# A minibinder against a LysR-type helix-turn-helix domain

The target, an HTH LysR-type domain-containing protein from Serratia sp. Ag1: MIKLQQLKIFQMVAELGSIRSASVALHLTQPALTRSLKELEAAFEVDLIIRGTSGVTLTEVGTVFNYFTECCF

The starting binder, 84 residues long: SARRMRRYFRLLLEGEASEELREEYEKMLRELREKGMSEEEFERAYRRAVDAEDEEEFIIEMGRIPVKYGVNMPALHKAIMREQ

Predicted structure:
């Protein structure tokens, strides 16, 4: 089940490019954010983000989905 | 907001959208046709999302569309934002 908070977490991570930075901004732990993102990806059965050594980027689907989340908020 | 997005998406289905929104929607339908995907299936999925019971269900169902069809939804979303 997807919740609005999961979309807000995704939007912040996409905007900041960093799970660490998003966790500070949202006052949530990094494991909580990671869990939320994995749940979101599982619900849609696709990958939305790519984690790298220098942060987070979006998959092609993730980029399209991010425009949708921007319209919601 | 999701409520505003839902309203404008419903206007598109009912043929009451502005010329700009209608043009973006028609571009999306052409893209589907070029990819060999069913416009009828897309429109049924789109209507189901718009007619969802509440805002949360709308967000979930509408979010499945860009995942499934991969069409130019960001251009349509930008057009809706400009309606303000």
């Amino acid at each position: 089940m997807i919740k609005l908070q999961q979309l807000k977490i995704f939007q912040m991570v996409a905007e900041l490019g960093s799970i660490r930075s998003a966790s500070v901004a949202l006052h949530l732990t990094q494991p909580a954010l990671t869990r939320s993102l994995k749940e979101l990806e599982a619900a849609f059965e696709v990958d939305l983000i790519i984690r790298g050594t220098s942060g987070v980027t979006l998959t092609e689907v993730g980029t399209v989905f991010n425009y949708f989340t921007e319209c919601c908020f | 907001s999701a409520r505003r997005m839902r309203r404008y998406f419903r206007l598109l289905l009912e043929g009451e959208a502005s010329e700009e929104l209608r043009e973006e929607y028609e571009k999306m339908l052409r893209e589907l046709r070029e990819k060999g995907m069913s416009e009828e299936e897309f429109e049924r999925a789109y209507r189901r999302a718009v007619d969802a019971e509440d805002e949360e269900e709308f967000i979930i169902e509408m979010g499945r569309i860009p995942v499934k069809y991969g069409v130019n939804m960001p251009a349509l979303h930008k057009a809706i934002m400009r309606e303000q």

The site is largely nonpolar. The target's helices supply Leu4, Leu7, Ala43, Phe44 and much of the stretch from Val61 to Cys72, while Ile2, Val46 and Phe73 lie in loops. Every structure and binding outcome here is computed, and none is measured. Each mutant is compared with the reference, the best design up to that point. At first this is the starting binder, which has no well-defined placement on the target.

## The binder's helix 4

Carrying leucine in place of Glu56 and valine in place of Lys78, the binder is predicted to be weaker than the reference. The changes remove charges from helices 4 and 5, but neither design docks convincingly, so there are no contacts to explain the loss.

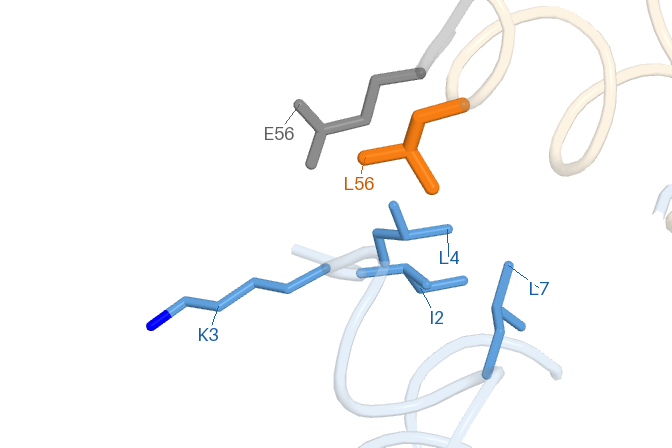
Leucine in place of Glu56 near target Ile2, Lys3, Leu4 and Leu7, with the old side chain gray, the new one orange and the target's residues blue. Throughout, dashed lines are the polar contacts of just the one model drawn; some don't hold up in repeat predictions, and the text doesn't count them.

For isoleucine in place of Glu56, predicted binding is lower. The placement is still uncertain, so I can only say that a branched hydrocarbon here is a poor trade for the acid.

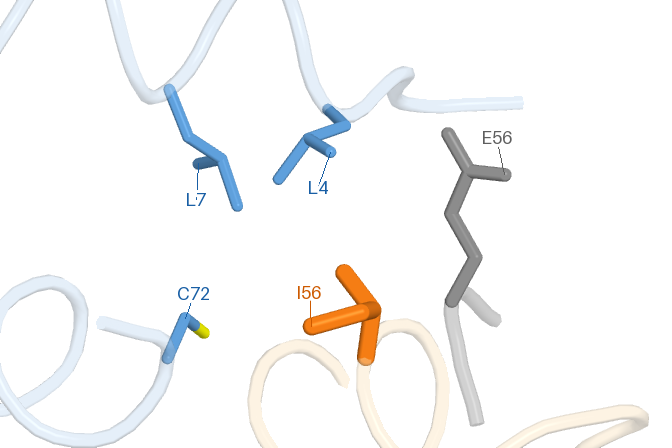
Isoleucine in place of Glu56 near target Leu4, Leu7 and Cys72, with the old binder overlaid on the new pose.

Our model estimates that glutamate in place of Val67 diminishes binding. Again there is no reliable complex to inspect, though a new charge on helix 4 could be awkward against so oily a site.

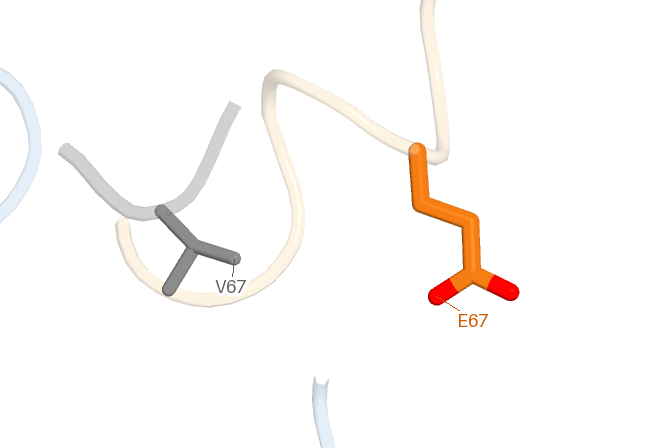
Glutamate in place of Val67, with the old binder overlaid on the new pose and no target residue close enough to draw.

## Helix 5 and the target's Tyr67

With leucine in place of Pro74, the modelled interaction gains strength over the reference. A defined complex appears, with Leu74 lying against the target's Tyr67. Leucine offers the ring a larger nonpolar surface, and removing proline may also steady helix 5. This mutant becomes the reference.

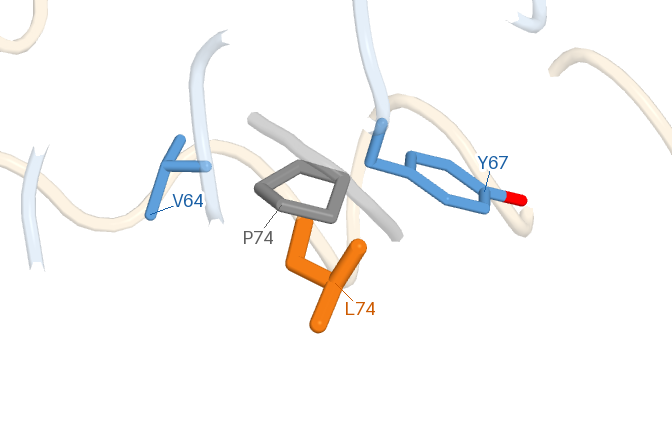
Leucine in place of Pro74, beside target Val64 and Tyr67.

Taken alone, histidine in place of Leu74 is expected to bind about as tightly as the reference. Histidine also rests on the target's Tyr67, suggesting that this position accepts more than one kind of side chain. The binder's Lys78 loses that ring, however, and its Ala2 loses a backbone hydrogen bond to target Cys72. Leucine stays.

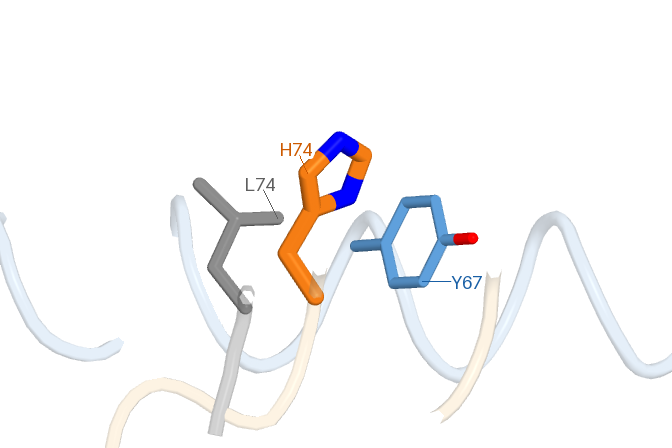
Histidine in place of Leu74, beside target Tyr67.

With lysine in place of His77, the complex is predicted to form far less readily. His77 in helix 5 sits against the target's Tyr67 and Phe68, whereas the mutant has no dependable placement. A flexible, charged side chain probably fits badly against these aromatic rings.

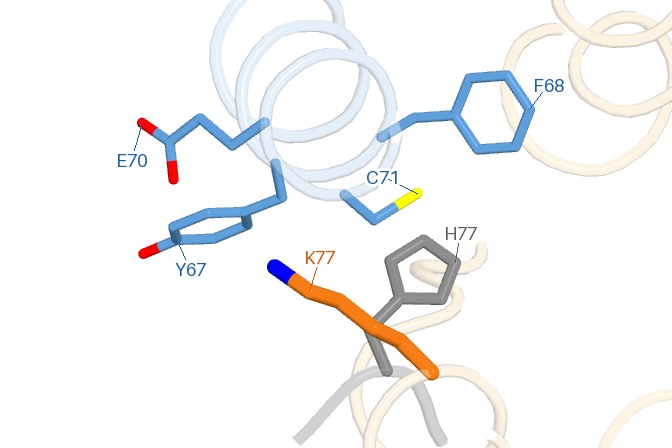
Lysine in place of His77, with target Tyr67, Phe68, Glu70 and Cys71.

Carrying glutamine in place of Lys78, the binder is probably no different in predicted strength. Lysine leans on the target's Tyr67 and glutamine finds no lasting partner, so that contact seems to contribute little. The reference keeps its lysine.

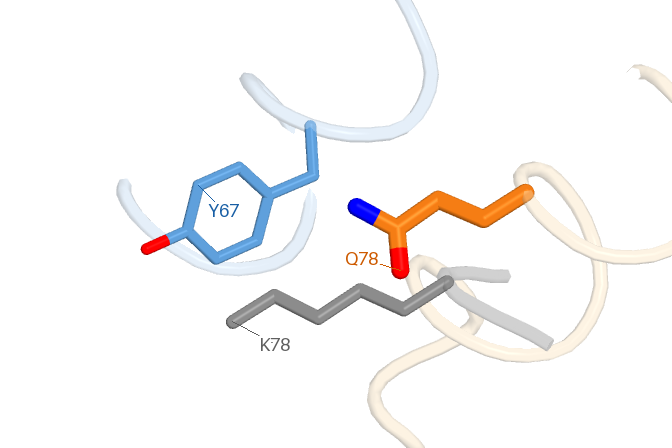
Glutamine in place of Lys78, near target Tyr67.

## Helix 4 and the loop that follows it

For leucine in place of Glu56 together with alanine in place of Gly63, computed binding is lower. In the reference, Glu56 lies against the target's Leu4 and hydrogen-bonds to its backbone, while Gly63 only grazes target Phe65 and Phe68. The mutant no longer docks clearly. Leucine cannot make that hydrogen bond, a plausible cost, but alanine's share is unknown.

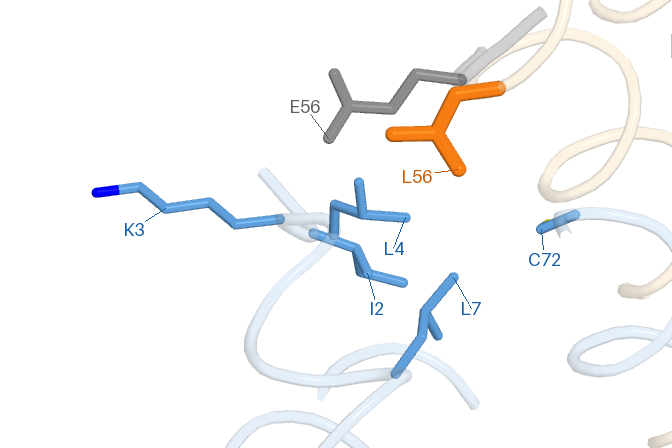
Leucine in place of Glu56, with target Ile2, Lys3, Leu4, Leu7 and Cys72.

Our model estimates that tyrosine in place of Asn72 greatly diminishes binding. This loop asparagine only brushes the target's Val64, hardly enough to explain why the defined complex disappears. Perhaps the ring is too bulky, or asparagine helps shape the turn into helix 5.

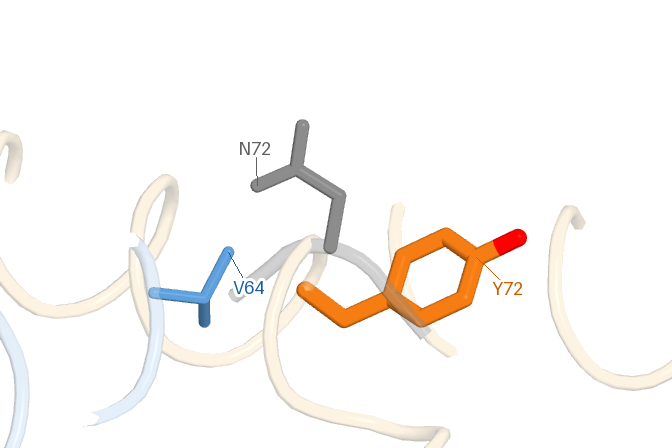
Tyrosine in place of Asn72, near target Val64.

## Around the target's Phe68

With isoleucine in place of His77, the predicted interaction gains strength. The partners are still the target's Tyr67 and Phe68, and a wholly nonpolar side chain presumably suits them better than histidine or lysine. Elsewhere, binder Phe9 reaches target Phe68 and binder Arg64 forms a salt bridge with target Glu45, although binder Ser1 loses its backbone hydrogen bond to target Cys71. Ile77 is carried forward.

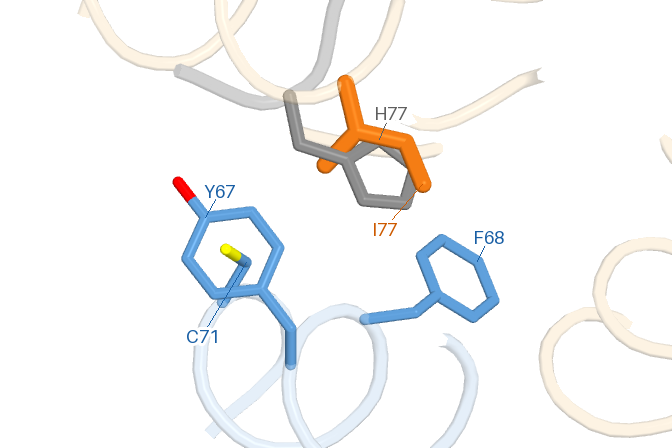
Isoleucine in place of His77, with target Tyr67, Phe68 and Cys71.

Taken alone, leucine in place of Gly63 is predicted to bind far more tightly than the reference. Glycine scarcely meets the target's Phe44, Phe65 and Phe68, whereas leucine nestles against them and Leu7, apparently filling a hydrophobic hollow opposite helix 4.

Its neighbours adjust too. Binder Pro66 meets target Val64, binder Val67 meets target Phe65, and the Ser1 hydrogen bond returns, while binder Ile59 gives up target Leu7, Phe65 and Phe73. This is the new reference.

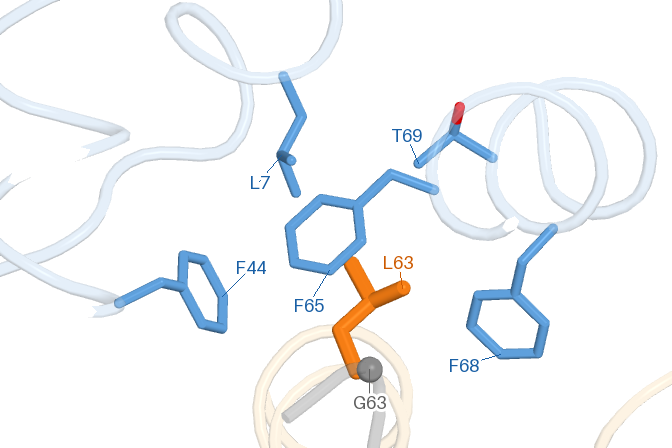
Leucine in place of Gly63, among target Leu7, Phe44, Phe65, Phe68 and Thr69.

With threonine in place of Ile59, the modelled complex forms less readily. Isoleucine reaches the target's Phe68 and Cys72, but threonine retains only Phe68. The shorter, more polar side chain probably covers this patch less well, and Ile59 stays.

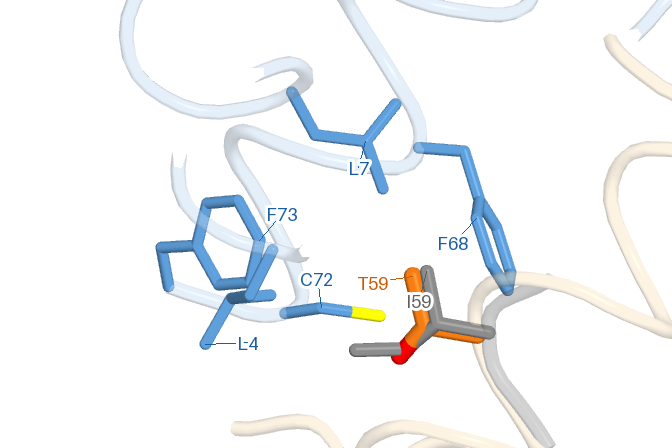
Threonine in place of Ile59, with target Leu4, Leu7, Phe68, Cys72 and Phe73.

## Helices 1, 4 and 5 along the target's C-terminal stretch

Carrying leucine in place of Ala2 and glutamine in place of Leu74, the binder is predicted to be far weaker. Ala2 in helix 1 tucks against the target's Cys72, backbone hydrogen-bonded to backbone, and Leu74 covers target Tyr67. The mutant has no settled placement. Crowding at position 2 and poorer packing at 74 are both possible, and I cannot separate them.

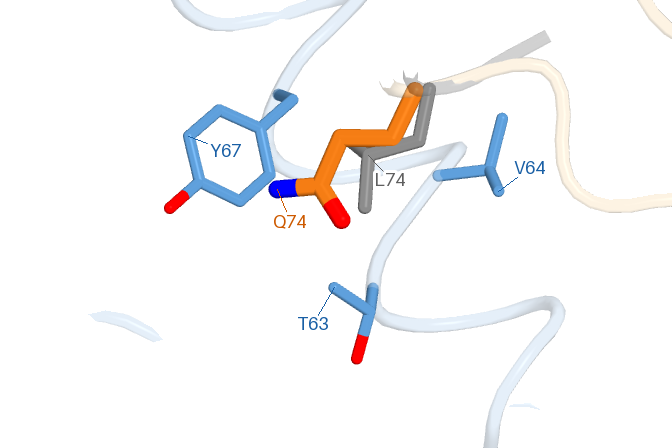
Glutamine in place of Leu74 near target Thr63, Val64 and Tyr67, with the mutant overlaid on the earlier design's pose.

For tryptophan in place of Phe58, expected binding is much lower. Phe58 in helix 4 rests on the target's Phe68, and with tryptophan the docking becomes uncertain. Both side chains are aromatic, so I suspect a problem of size or shape.

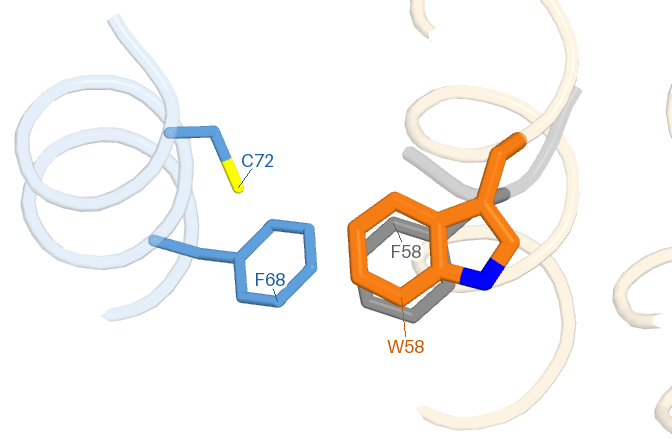
Tryptophan in place of Phe58, with target Phe68 and Cys72.

Our model estimates that isoleucine in place of Phe58, with methionine in place of Ile60, sharply diminishes binding. Phe58's contact with target Phe68 and Ile60's with target Ile2 give way to an unresolved complex. Both replacements are hydrophobic, so shape again seems to matter, although either change could be responsible.

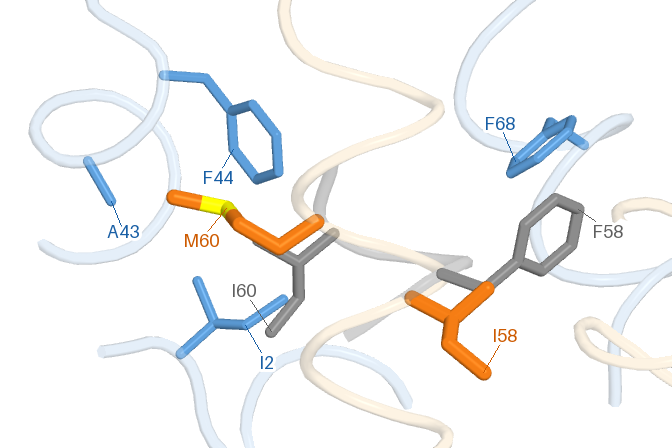
Methionine in place of Ile60 and isoleucine in place of Phe58, with target Ile2, Ala43, Phe44 and Phe68.

## The target's Phe44 and Tyr67 flanks

With phenylalanine in place of Arg64 and proline in place of Gly70, the computed interaction gains strength. Arginine lies on the target's Phe44, and phenylalanine keeps that contact while adding target Ile2. Binder Val67 now meets Phe44 too, and binder Leu74 reaches target Val64.

Neither residue at loop position 70 holds on to the target. The added nonpolar packing is an attractive explanation, but proline could also help by stiffening the loop. Both changes enter the reference.

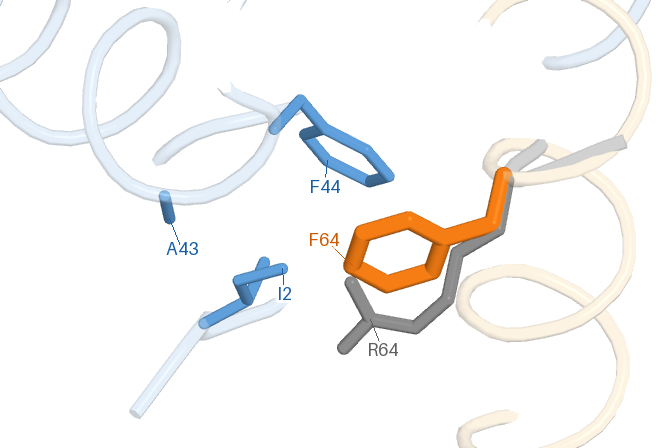
Phenylalanine in place of Arg64, with target Ile2, Ala43 and Phe44.

Taken together, leucine in place of Tyr46 and glutamine in place of Met81 are predicted to leave binding about as tight as before. Position 46, in helix 3, makes no consistent target contact either way. Gln81 in helix 5 keeps methionine's contact with target Cys71 and adds Tyr67, but binder Phe9 loses target Phe68 and binder Leu74 loses target Val64. These shifts may cancel, and neither change is kept.

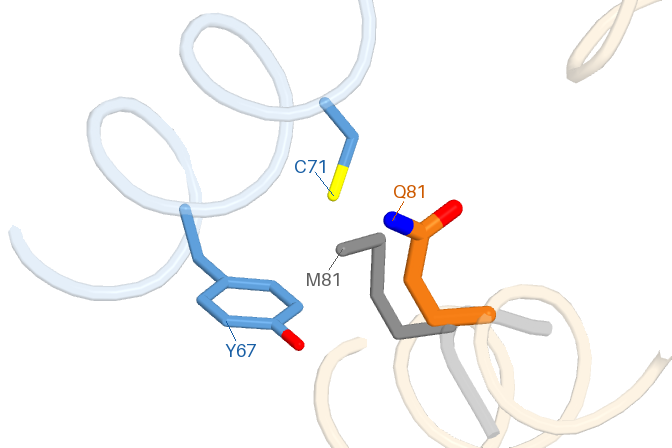
Glutamine in place of Met81, with target Tyr67 and Cys71.

With isoleucine in place of Ala2 and arginine in place of Leu63, the complex is expected to form far less readily, and its geometry becomes unclear. Arginine brings a charge to where leucine meets the target's Leu7, Phe44, Phe65 and Phe68, which should be costly. Isoleucine may also crowd the backbone pairing with target Cys72, so the loss cannot be assigned to one change.

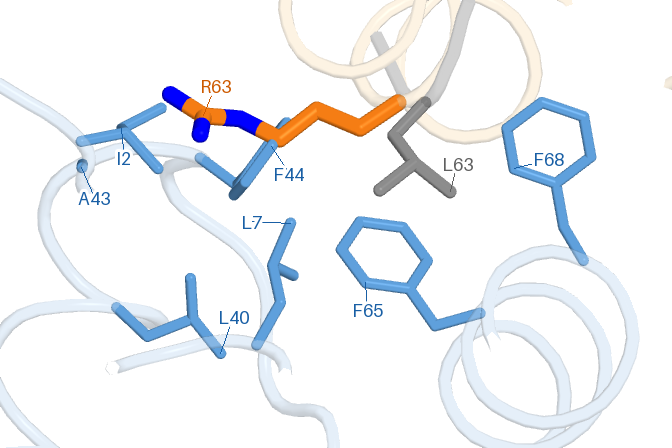
Arginine in place of Leu63 near target Leu7, Phe44, Phe65 and Phe68, with the mutant overlaid on the earlier design's pose.

Carrying lysine in place of Phe58 and leucine in place of Ile77, the binder is probably far weaker, by prediction. Both original residues touch the target's Phe68, Ile77 also touches Tyr67, and the mutant cannot be placed reliably. Swapping a ring for a charge is the more drastic change, but leucine's different branching could matter too.

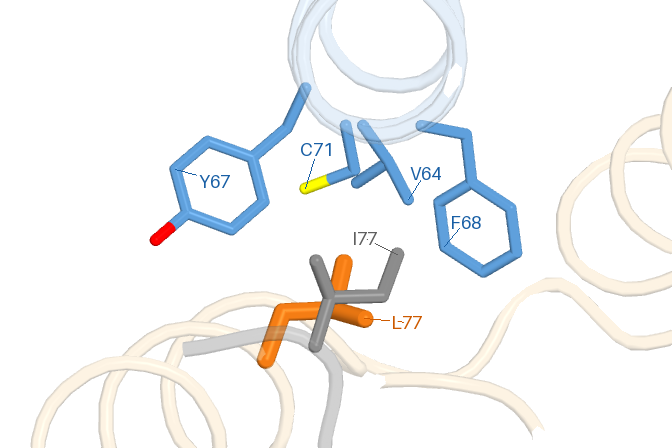
Leucine in place of Ile77, with target Val64, Tyr67, Phe68 and Cys71.

## The whole interface

The best design combines Leu63, Phe64, Pro70, Leu74 and Ile77. It has a well-defined modelled interface and is predicted to bind far better than the starting binder.

Its sequence: SARRMRRYFRLLLEGEASEELREEYEKMLRELREKGMSEEEFERAYRRAVDAEDEEEFIIEMLFIPVKYPVNMLALIKAIMREQ

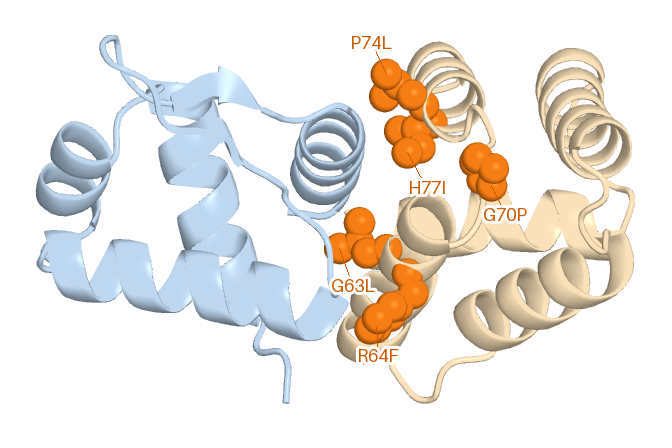
The whole final complex, with the target pale blue, the binder pale orange and the side chains that differ from the start as orange spheres.

The predictions favor close-fitting nonpolar side chains around the target's aromatic rings. On the binder, leucine at 63 fills the space among target Leu7, Phe44, Phe65 and Phe68. Isoleucine at 77 bridges target Tyr67 and Phe68, and leucine at 74 covers Tyr67, where histidine also serves. Binder Phe58 and Ile59 help enclose Phe68, along with Met5, Phe9 and Met62, which are untested. Binder Phe64, supported only in combination with Pro70, extends the packing to target Ile2 and Phe44.

At the edges, the predictions favor keeping the binder's Glu56 near target Leu4, its Asn72 in the loop, and its small Ala2 beside target Cys72, though larger residues at 2 appear only in double mutants. Binder positions 46, 78 and 81 seem more forgiving. They argue against lysine at 77, threonine at 59, glutamate at 67 and bulkier rings at 58 or 72, and, less directly, against charge at 58 or 63.